Reshaping a minibinder for carbon monoxide dehydrogenase subunit G

The starting design is a 77-residue minibinder that lays its long first helix along a largely hydrophobic surface of carbon monoxide dehydrogenase subunit G from Alphaproteobacteria. Its second helix meets a target loop, and its strand pairs with a target strand through backbone hydrogen bonds. All structures and effects on binding here are computed, so they are plausible guesses rather than measurements.

Target sequence: MELKGTRVIAAPRAAVWAALNDPDVLKACIPGCESLEGSPEEGFAATVTQKVGPVKATFKGQVTLEDVVEGESYKLVGEGKGGAAGFAKGGAAVKLTDVDEGTQLDYDAEAKVGGKLAQLGSRVIGGFAKSTADKFFDRFQKVVEGVDEAGAEATLEKPPEEKKSWLKRITG

Starting binder sequence: HNHYSSLTAIMLKLLMIAVFLELAVAVLSEMLEENGGEEPTEEAIEFAESFKEFMASTFGEENGVRVEIEIEFEEDQ

Co-folded model of the target and the binder:
Amino acid sequence: MELKGTRVIAAPRAAVWAALNDPDVLKACIPGCESLEGSPEEGFAATVTQKVGPVKATFKGQVTLEDVVEGESYKLVGEGKGGAAGFAKGGAAVKLTDVDEGTQLDYDAEAKVGGKLAQLGSRVIGGFAKSTADKFFDRFQKVVEGVDEAGAEATLEKPPEEKKSWLKRITG
Amino acid sequence: HNHYSSLTAIMLKLLMIAVFLELAVAVLSEMLEENGGEEPTEEAIEFAESFKEFMASTFGEENGVRVEIEIEFEEDQ
């Protein structure tokens, strides 16, 4: 699975960078993130929740920087012992470039997923990843540009596109 | 030297957590619909347990595990 994207944010590079390093901004922008407390040095206690239909899953745990590999943004390595759910590994990079209109943000992410997760979700996990990244960067851009300051309540509604059942792709 | 390694790594880790949680609940929700039942099948329970192990292995830490995954099957009625 590979995911790339580009956005031009109407703000100086220093402001965009500061926002990427602001835990309150990350909490506000990450879909399902209910809490994010701590610091980069001590790690973060995070709560993330997702729900589809009658099923809800919640992650509570520590999230730290110790997985960072030299010269690279981030590398997630893990393998489930049971093997039934699968494994995942990958990395991602974010690059900021000064442009006339502000800052160009480029992201490039990749992941390999194996096991039952791959059998059931390999075709749709890319779509979930794209949707999740789009939501994050849409929110992030609004926060950095200050677009939501005056009328913050209305845009938290579900997008109309969610009406289509993406699960048919997995099963079909 | 690599200033991309600060909270950018935290951000990406949290996004992957969100993606995997969404995938798991979507798969489990589909399993419930296919069975037409109010209760999860043995297969759904096994998947949920394997997913918890996967998440703990992927995002958890040795010694004093600090990752908790809770999966709830709510009745619509």

Each mutant is built on the best design so far, called the reference, and compared with it. Swaps are always in the binder, and target residues are labelled as such.

The first mutant is Val27Leu + Phe54Met + Thr58Met. Val27 touches target Leu120, Phe54 lies against target Ala85 through Ala88 and Leu117, and Thr58 meets target Gly78. Predicted affinity stays about level with the reference. Leu27 adds target Lys116 and both methionines reach target Gly80, but contacts fade elsewhere, suggesting an even trade.

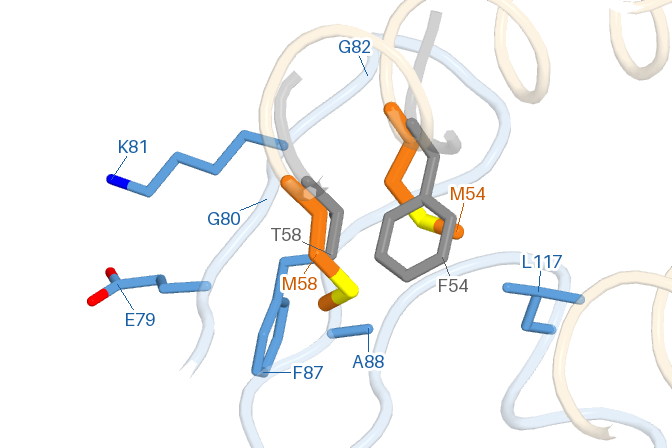
Phe54Met and Thr58Met, with old side chains gray, new ones orange, and target residues including Gly80, Phe87 and Leu117 blue. Each close-up shows one of several predicted models, with close polar atoms joined by dashes; only those that persist from model to model count as bonds in the text.

In Leu14Phe + Leu21Tyr + Glu72Tyr, Leu14 starts against target Ile30 and Leu36, Leu21 against target Val48, Gln50, Ala57 and Phe59, and Glu72 in a salt bridge with target Lys56. Under these swaps, the modelled interface becomes far weaker. The binder shifts, Tyr21 loses target Val48, and the salt bridge disappears. The rings at 14 and 21 may be too bulky for sites that fit leucine.

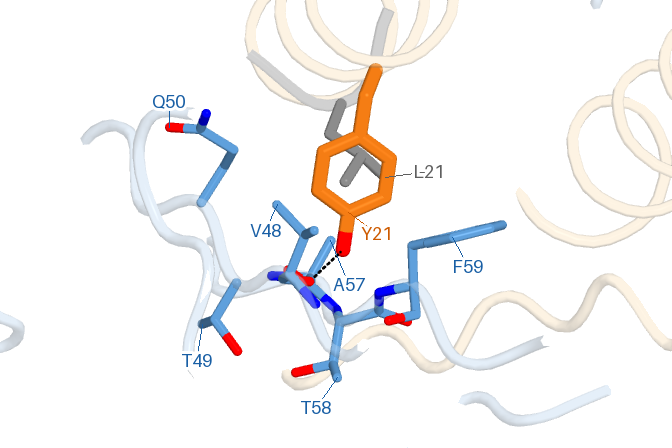
Leu21Tyr beside target Val48, Gln50, Ala57 and Phe59.

Phe54Met alone replaces the ring lying along target Ala85 through Ala88. It leaves the predicted interaction essentially unchanged. Methionine keeps target Phe87, Ala88 and Leu117, so a flexible hydrophobic chain appears to be an adequate substitute.

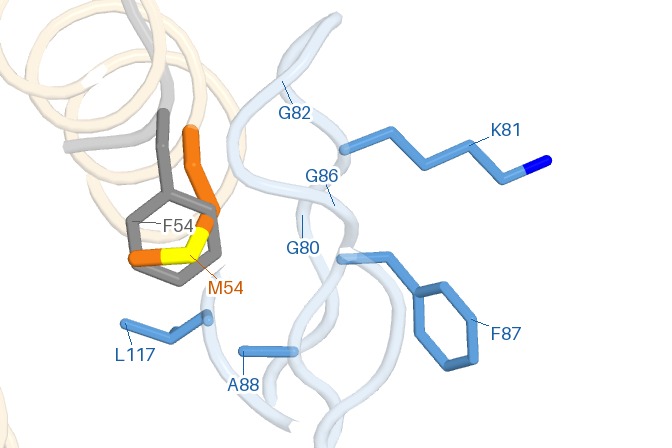
Phe54Met beside target Phe87, Ala88 and Leu117.

Ser5Ala + Met16Leu + Glu22Pro + Phe73Met changes a serine with no steady partner and residues touching target Leu76, Gln50 and Phe128, and Val55, respectively. This mutant is expected to associate less readily than the reference. The binder moves, Pro22 loses target Phe128, and Met73 finds no lasting contact. Proline is a likely culprit because it breaks a helix's backbone hydrogen bonding, though it is not tested alone.

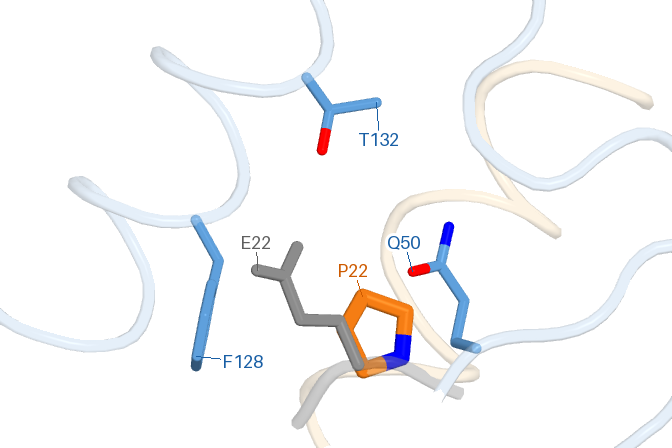
Glu22Pro beside target Gln50, Phe128 and Thr132.

Thr58Met alone lengthens the residue resting on target Gly78. With it present, the binder's computed hold stays much the same. Methionine touches target Glu79 and Gly80 instead, apparently exchanging one modest loop contact for another.

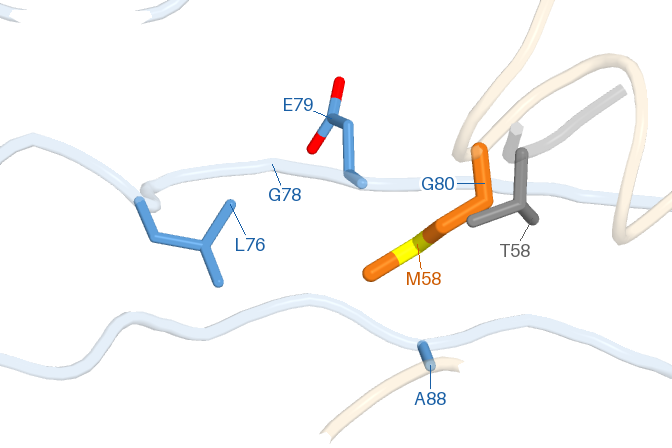
Thr58Met beside target Gly78, Glu79 and Gly80.

Arg66Asn alters a strand residue that only grazes target Lys60, Gly61 and Gln62. Predicted affinity remains close to the reference. Asparagine is just as loosely engaged, which suggests that the positive charge contributes little here.

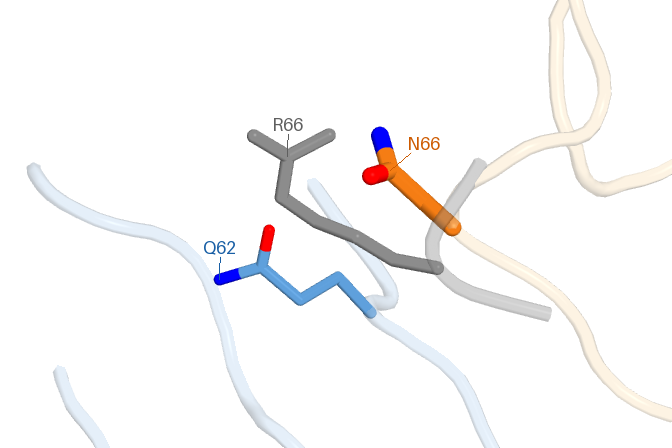
Arg66Asn beside target Gln62.

In Leu14Lys + Phe20Leu + Ala26Val + Leu32Ala, Leu14 starts on target Ile30 and Leu36, Phe20 on target Ala88, Leu117 and Ile125, Ala26 on target Phe128, and Leu32 on target Pro54. The interface is predicted to become far weaker. The binder cannot be placed reliably, so there are no new contacts to read. Burying lysine's charge among hydrophobic residues is one plausible cause.

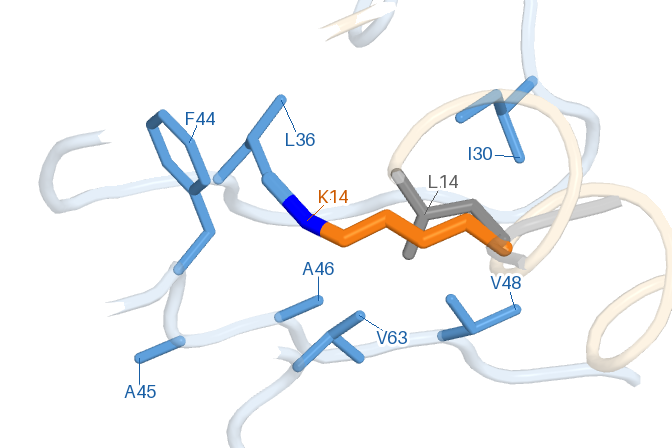
Leu14Lys with target Ile30, Leu36 and Phe44.

Next comes Ser5Val + Ile17Met + Ala18Met. Ser5 has no steady partner, Ile17 touches target Val48 and Phe59, and the Ala18 backbone hydrogen-bonds to target Gln50. Together the swaps weaken the modelled interaction. Met17 loses target Val48, while Met18 reaches target Ile30, Pro31 and Val48 but drops the hydrogen bond. Two long neighbours may crowd this part of the helix.

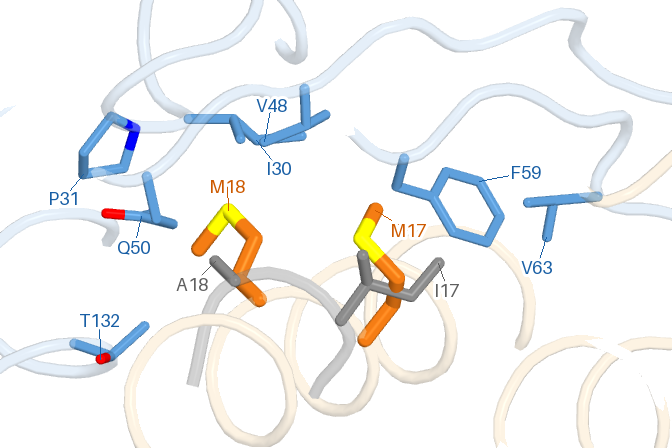
Ile17Met and Ala18Met beside target Ile30, Val48, Gln50 and Phe59.

Val27Leu alone enlarges the side chain facing target Leu120. The mutant is expected to associate about as readily as the reference. Leucine keeps the same partner, so its extra carbon seems to bury little useful surface.

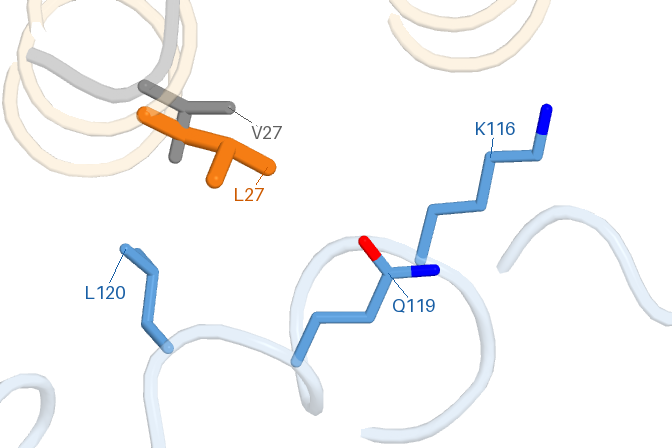
Val27Leu beside target Lys116, Gln119 and Leu120.

In Asn2His + Ser6Leu + Leu21Tyr + Ala26Tyr, Asn2 and Ser6 initially skim target Gly71 and Leu65, Leu21 sits by target Val48 and Phe59, and Ala26 meets target Phe128. With these swaps, the predicted hold loosens. Leu6 settles on target Leu65 and Tyr26 adds target Leu120, but Tyr21 again loses target Val48. The repeat casts suspicion on Tyr21 without isolating it.

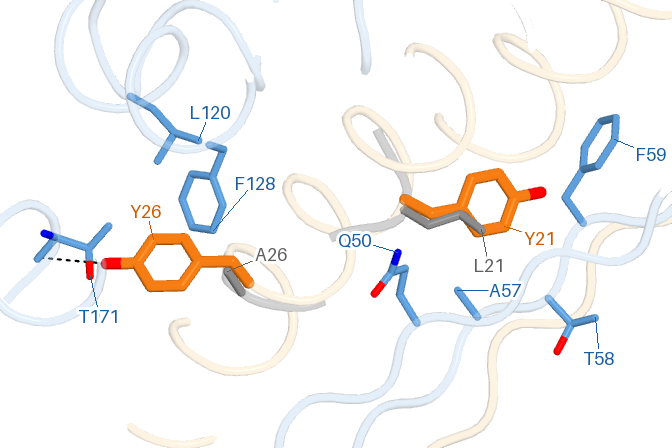
Leu21Tyr and Ala26Tyr beside target Gln50, Phe59, Leu120 and Phe128.

In Ala18Thr + Glu22Lys + Val25Ala + Phe54Met, Ala18 and Glu22 start by target Gln50, Val25 spans target Gln50 to Val52 and Val55 to Ala57, and Phe54 meets the loop around target Phe87. Computed affinity stays roughly level. Thr18 gains target Pro31 and Thr132, Lys22 sits near the like charge of target Lys135, and Ala25 keeps only target Val52 and Val55. Gains and losses may cancel.

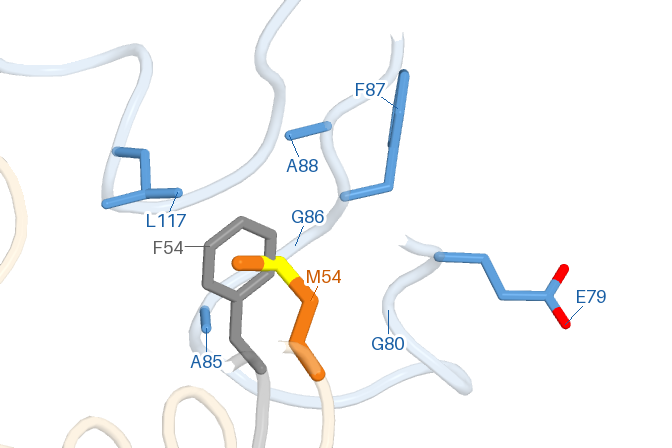
Phe54Met with target Ala85, Phe87 and Leu117.

Phe20Tyr adds a hydroxyl to the ring touching target Ala88, Leu117 and Ile125. Under this swap, the predicted interface becomes stronger, and the mutant becomes the reference. The binder shifts, with Tyr20 meeting target Met1 and hydrogen-bonding to the backbone of target Lys112. That bond probably anchors the ring, although the wider rearrangement may also contribute.

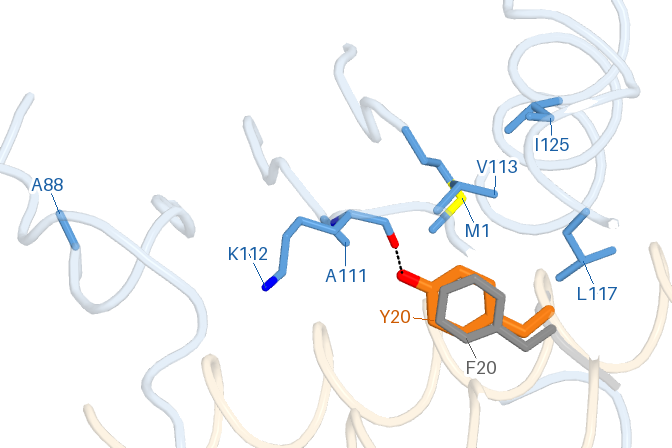
Phe20Tyr beside target Met1, Lys112, Leu117 and Ile125.

Glu22Asp + Leu23Ala + Glu72Tyr follows. In the reference, Glu22 hydrogen-bonds to target Thr132, Leu23 touches target Leu120, Ile125 and Phe128, and Glu72 pairs with target Lys56. The combination strengthens the modelled interaction and is carried forward. Asp22 keeps target Gln50 and Phe128, Ala23 keeps only the latter, and Tyr72 lies against target Pro54, their backbones hydrogen-bonded. The binder shifts again, bringing Tyr20 onto target Leu117. Shorter side chains may let the helix settle better, but no single swap can claim the gain.

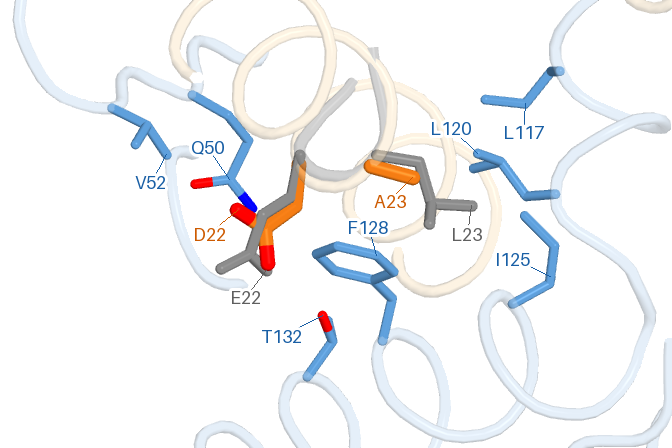
Glu22Asp and Leu23Ala beside target Gln50, Ile125, Phe128 and Thr132.

In Leu7Met + Val27Leu + Ser50Asp + Glu68Asp, Leu7 starts among target Asn21 to Pro23, Leu26, Pro40 and Phe44. Val27 meets target Leu120, while Ser50 and Glu68 bond to the target backbone at Lys116 and Thr58. With these swaps, the predicted hold tightens, giving a new reference. Most partners persist, Asp50 adds target Gly115, and binder Ile71 and Phe73 pick up target Ile170 and Lys168. Aspartate may suit the positive charge of target Lys116, but the contacts single out no cause.

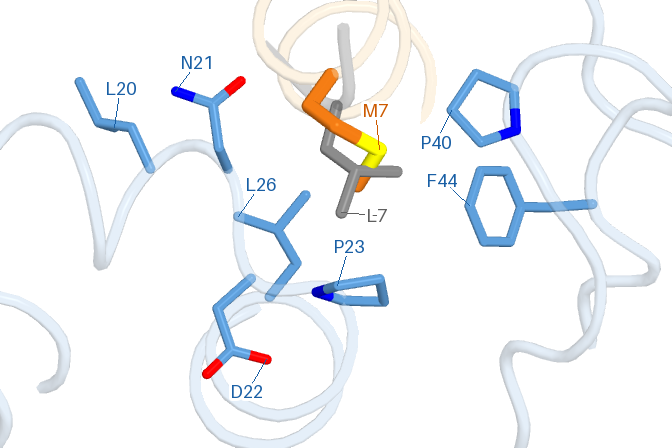
Leu7Met beside target Asn21, Pro23, Leu26, Pro40 and Phe44.

In Leu14Ile + Val25Phe + Tyr72Phe, Leu14 begins against target Ile30 and Leu36, Val25 against the stretch around target Val52 and Val55, and Tyr72 against target Pro54 and Leu167. Predicted affinity sinks far below the reference. The binder moves, Ile14 loses target Leu36, Phe25 loses target Lys51 and Lys56, and Phe72 gives up its backbone bond. All three new residues are hydrophobic, so poor shape matching is a likely problem.

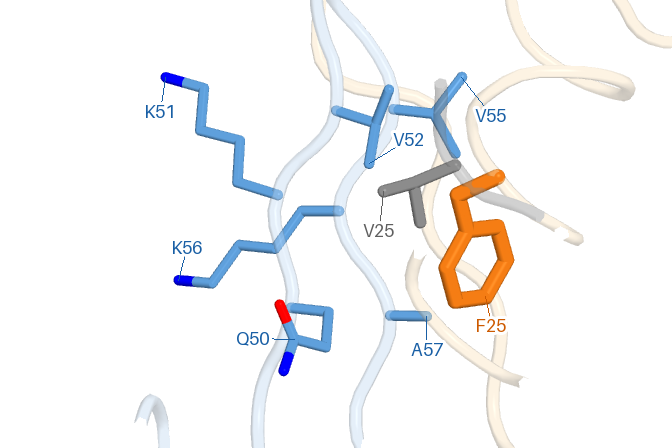
Val25Phe beside target Gln50, Val52, Val55 and Ala57.

His1Gln + Leu21Lys + Ala23Glu + Leu27Phe replaces a histidine brushing target Leu96 and residues touching the target's Val48 and Phe59 patch, Phe128 and Leu120, respectively. The computed interface becomes far weaker. Lys21 loses target Phe59, Glu23 moves toward target Met1, Ile125 and Ala129, and the binder shifts. Both charges probably pay for shedding water in largely nonpolar surroundings.

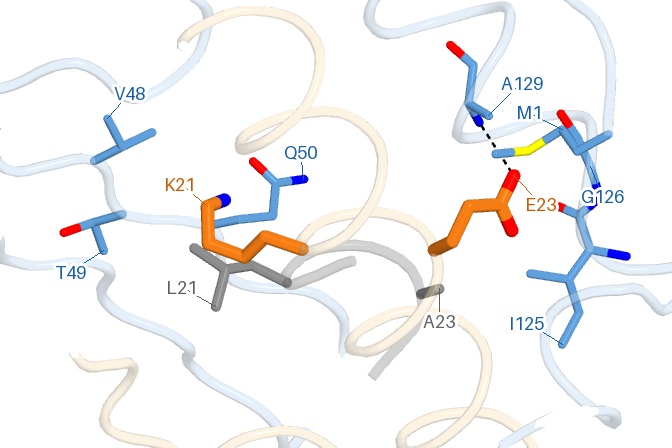
Leu21Lys and Ala23Glu beside target Met1, Val48, Gln50 and Ile125.

Ala23Arg replaces the methyl group touching target Phe128. It weakens the predicted interaction. Arginine reaches target Leu120, Val124 and Ile125 as well, but binder Thr8 and Leu12 lose contacts farther along the helix. A long, charged chain seems to suit this hydrophobic spot poorly, even though it touches more of it.

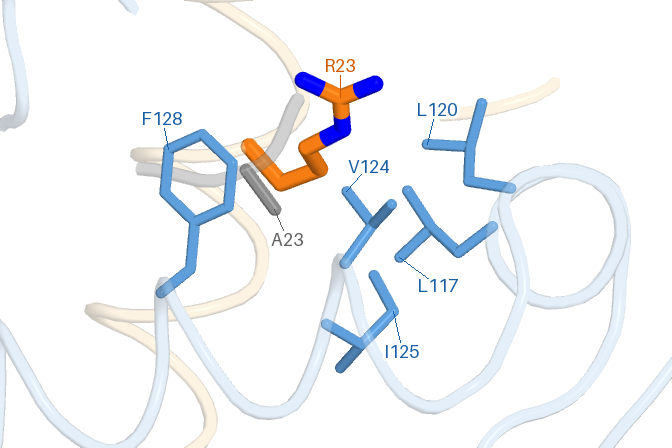
Ala23Arg beside target Leu120, Val124, Ile125 and Phe128.

Glu74Asn changes a loop residue resting on target Trp166. The mutant is expected to associate about as readily as the reference, which stays in place. Asparagine has no steady partner, suggesting that this peripheral contact is dispensable.

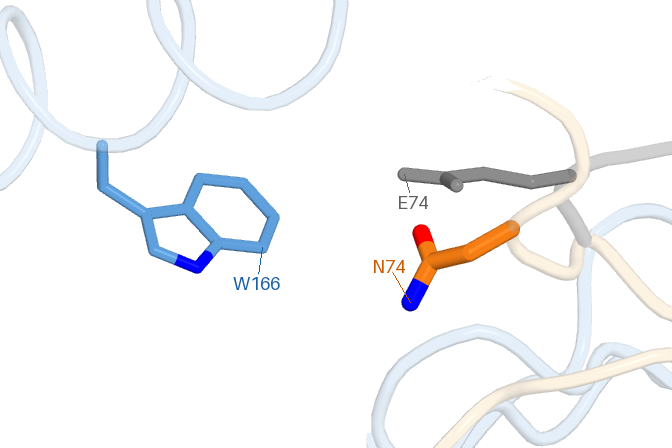
Glu74Asn beside target Trp166.

The best design overall carries Leu7Met + Phe20Tyr + Glu22Asp + Leu23Ala + Val27Leu + Ser50Asp + Glu68Asp + Glu72Tyr. It is predicted to bind far better than the start, with a confidently modelled interface.

Final binder sequence: HNHYSSMTAIMLKLLMIAVYLDAAVALLSEMLEENGGEEPTEEAIEFAEDFKEFMASTFGEENGVRVDIEIYFEEDQ

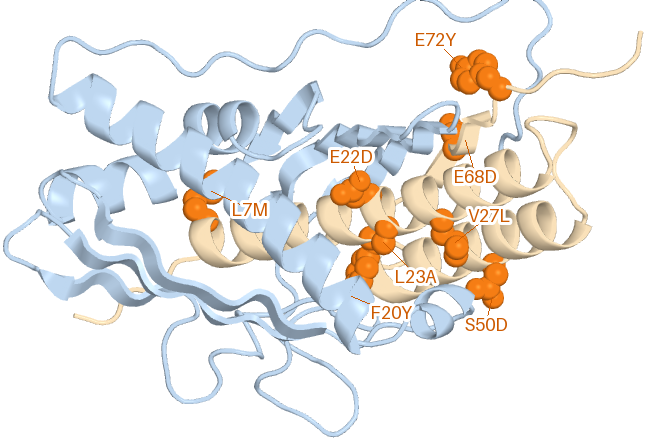
The final complex, with the target pale blue, the binder pale orange, and side chains that differ from the start as orange spheres.

For this target, the predictions favor a closely fitting hydrophobic helix. Binder Met7 and Met11 cover target Leu26, Leu14 meets target Ile30 and Leu36, Ile17 and Leu21 cover target Val48 and Phe59, and a compact Val25 sits by target Val52 and Val55. Tyrosine at 20, whose ring carries a hydrogen-bonding group to the target backbone, is the only gain shown by a single swap.

Supported only in combination are Asp22 and a small Ala23 by target Phe128, Tyr72 on target Pro54, and Asp50 near target Lys116 along with Met7, Leu27 and Asp68. The binder strand pairs with the target mainly through its backbone, and positions 27, 54, 58, 66 and 74 tolerate their single swaps.

The predictions disfavor arginine at 23. With less certainty, because the swaps come in groups, they also argue against glutamate at 23, lysine or aromatic rings at 14 and 21, isoleucine at 14, phenylalanine at 25 or 72, paired methionines at 17 and 18, and proline within the first helix.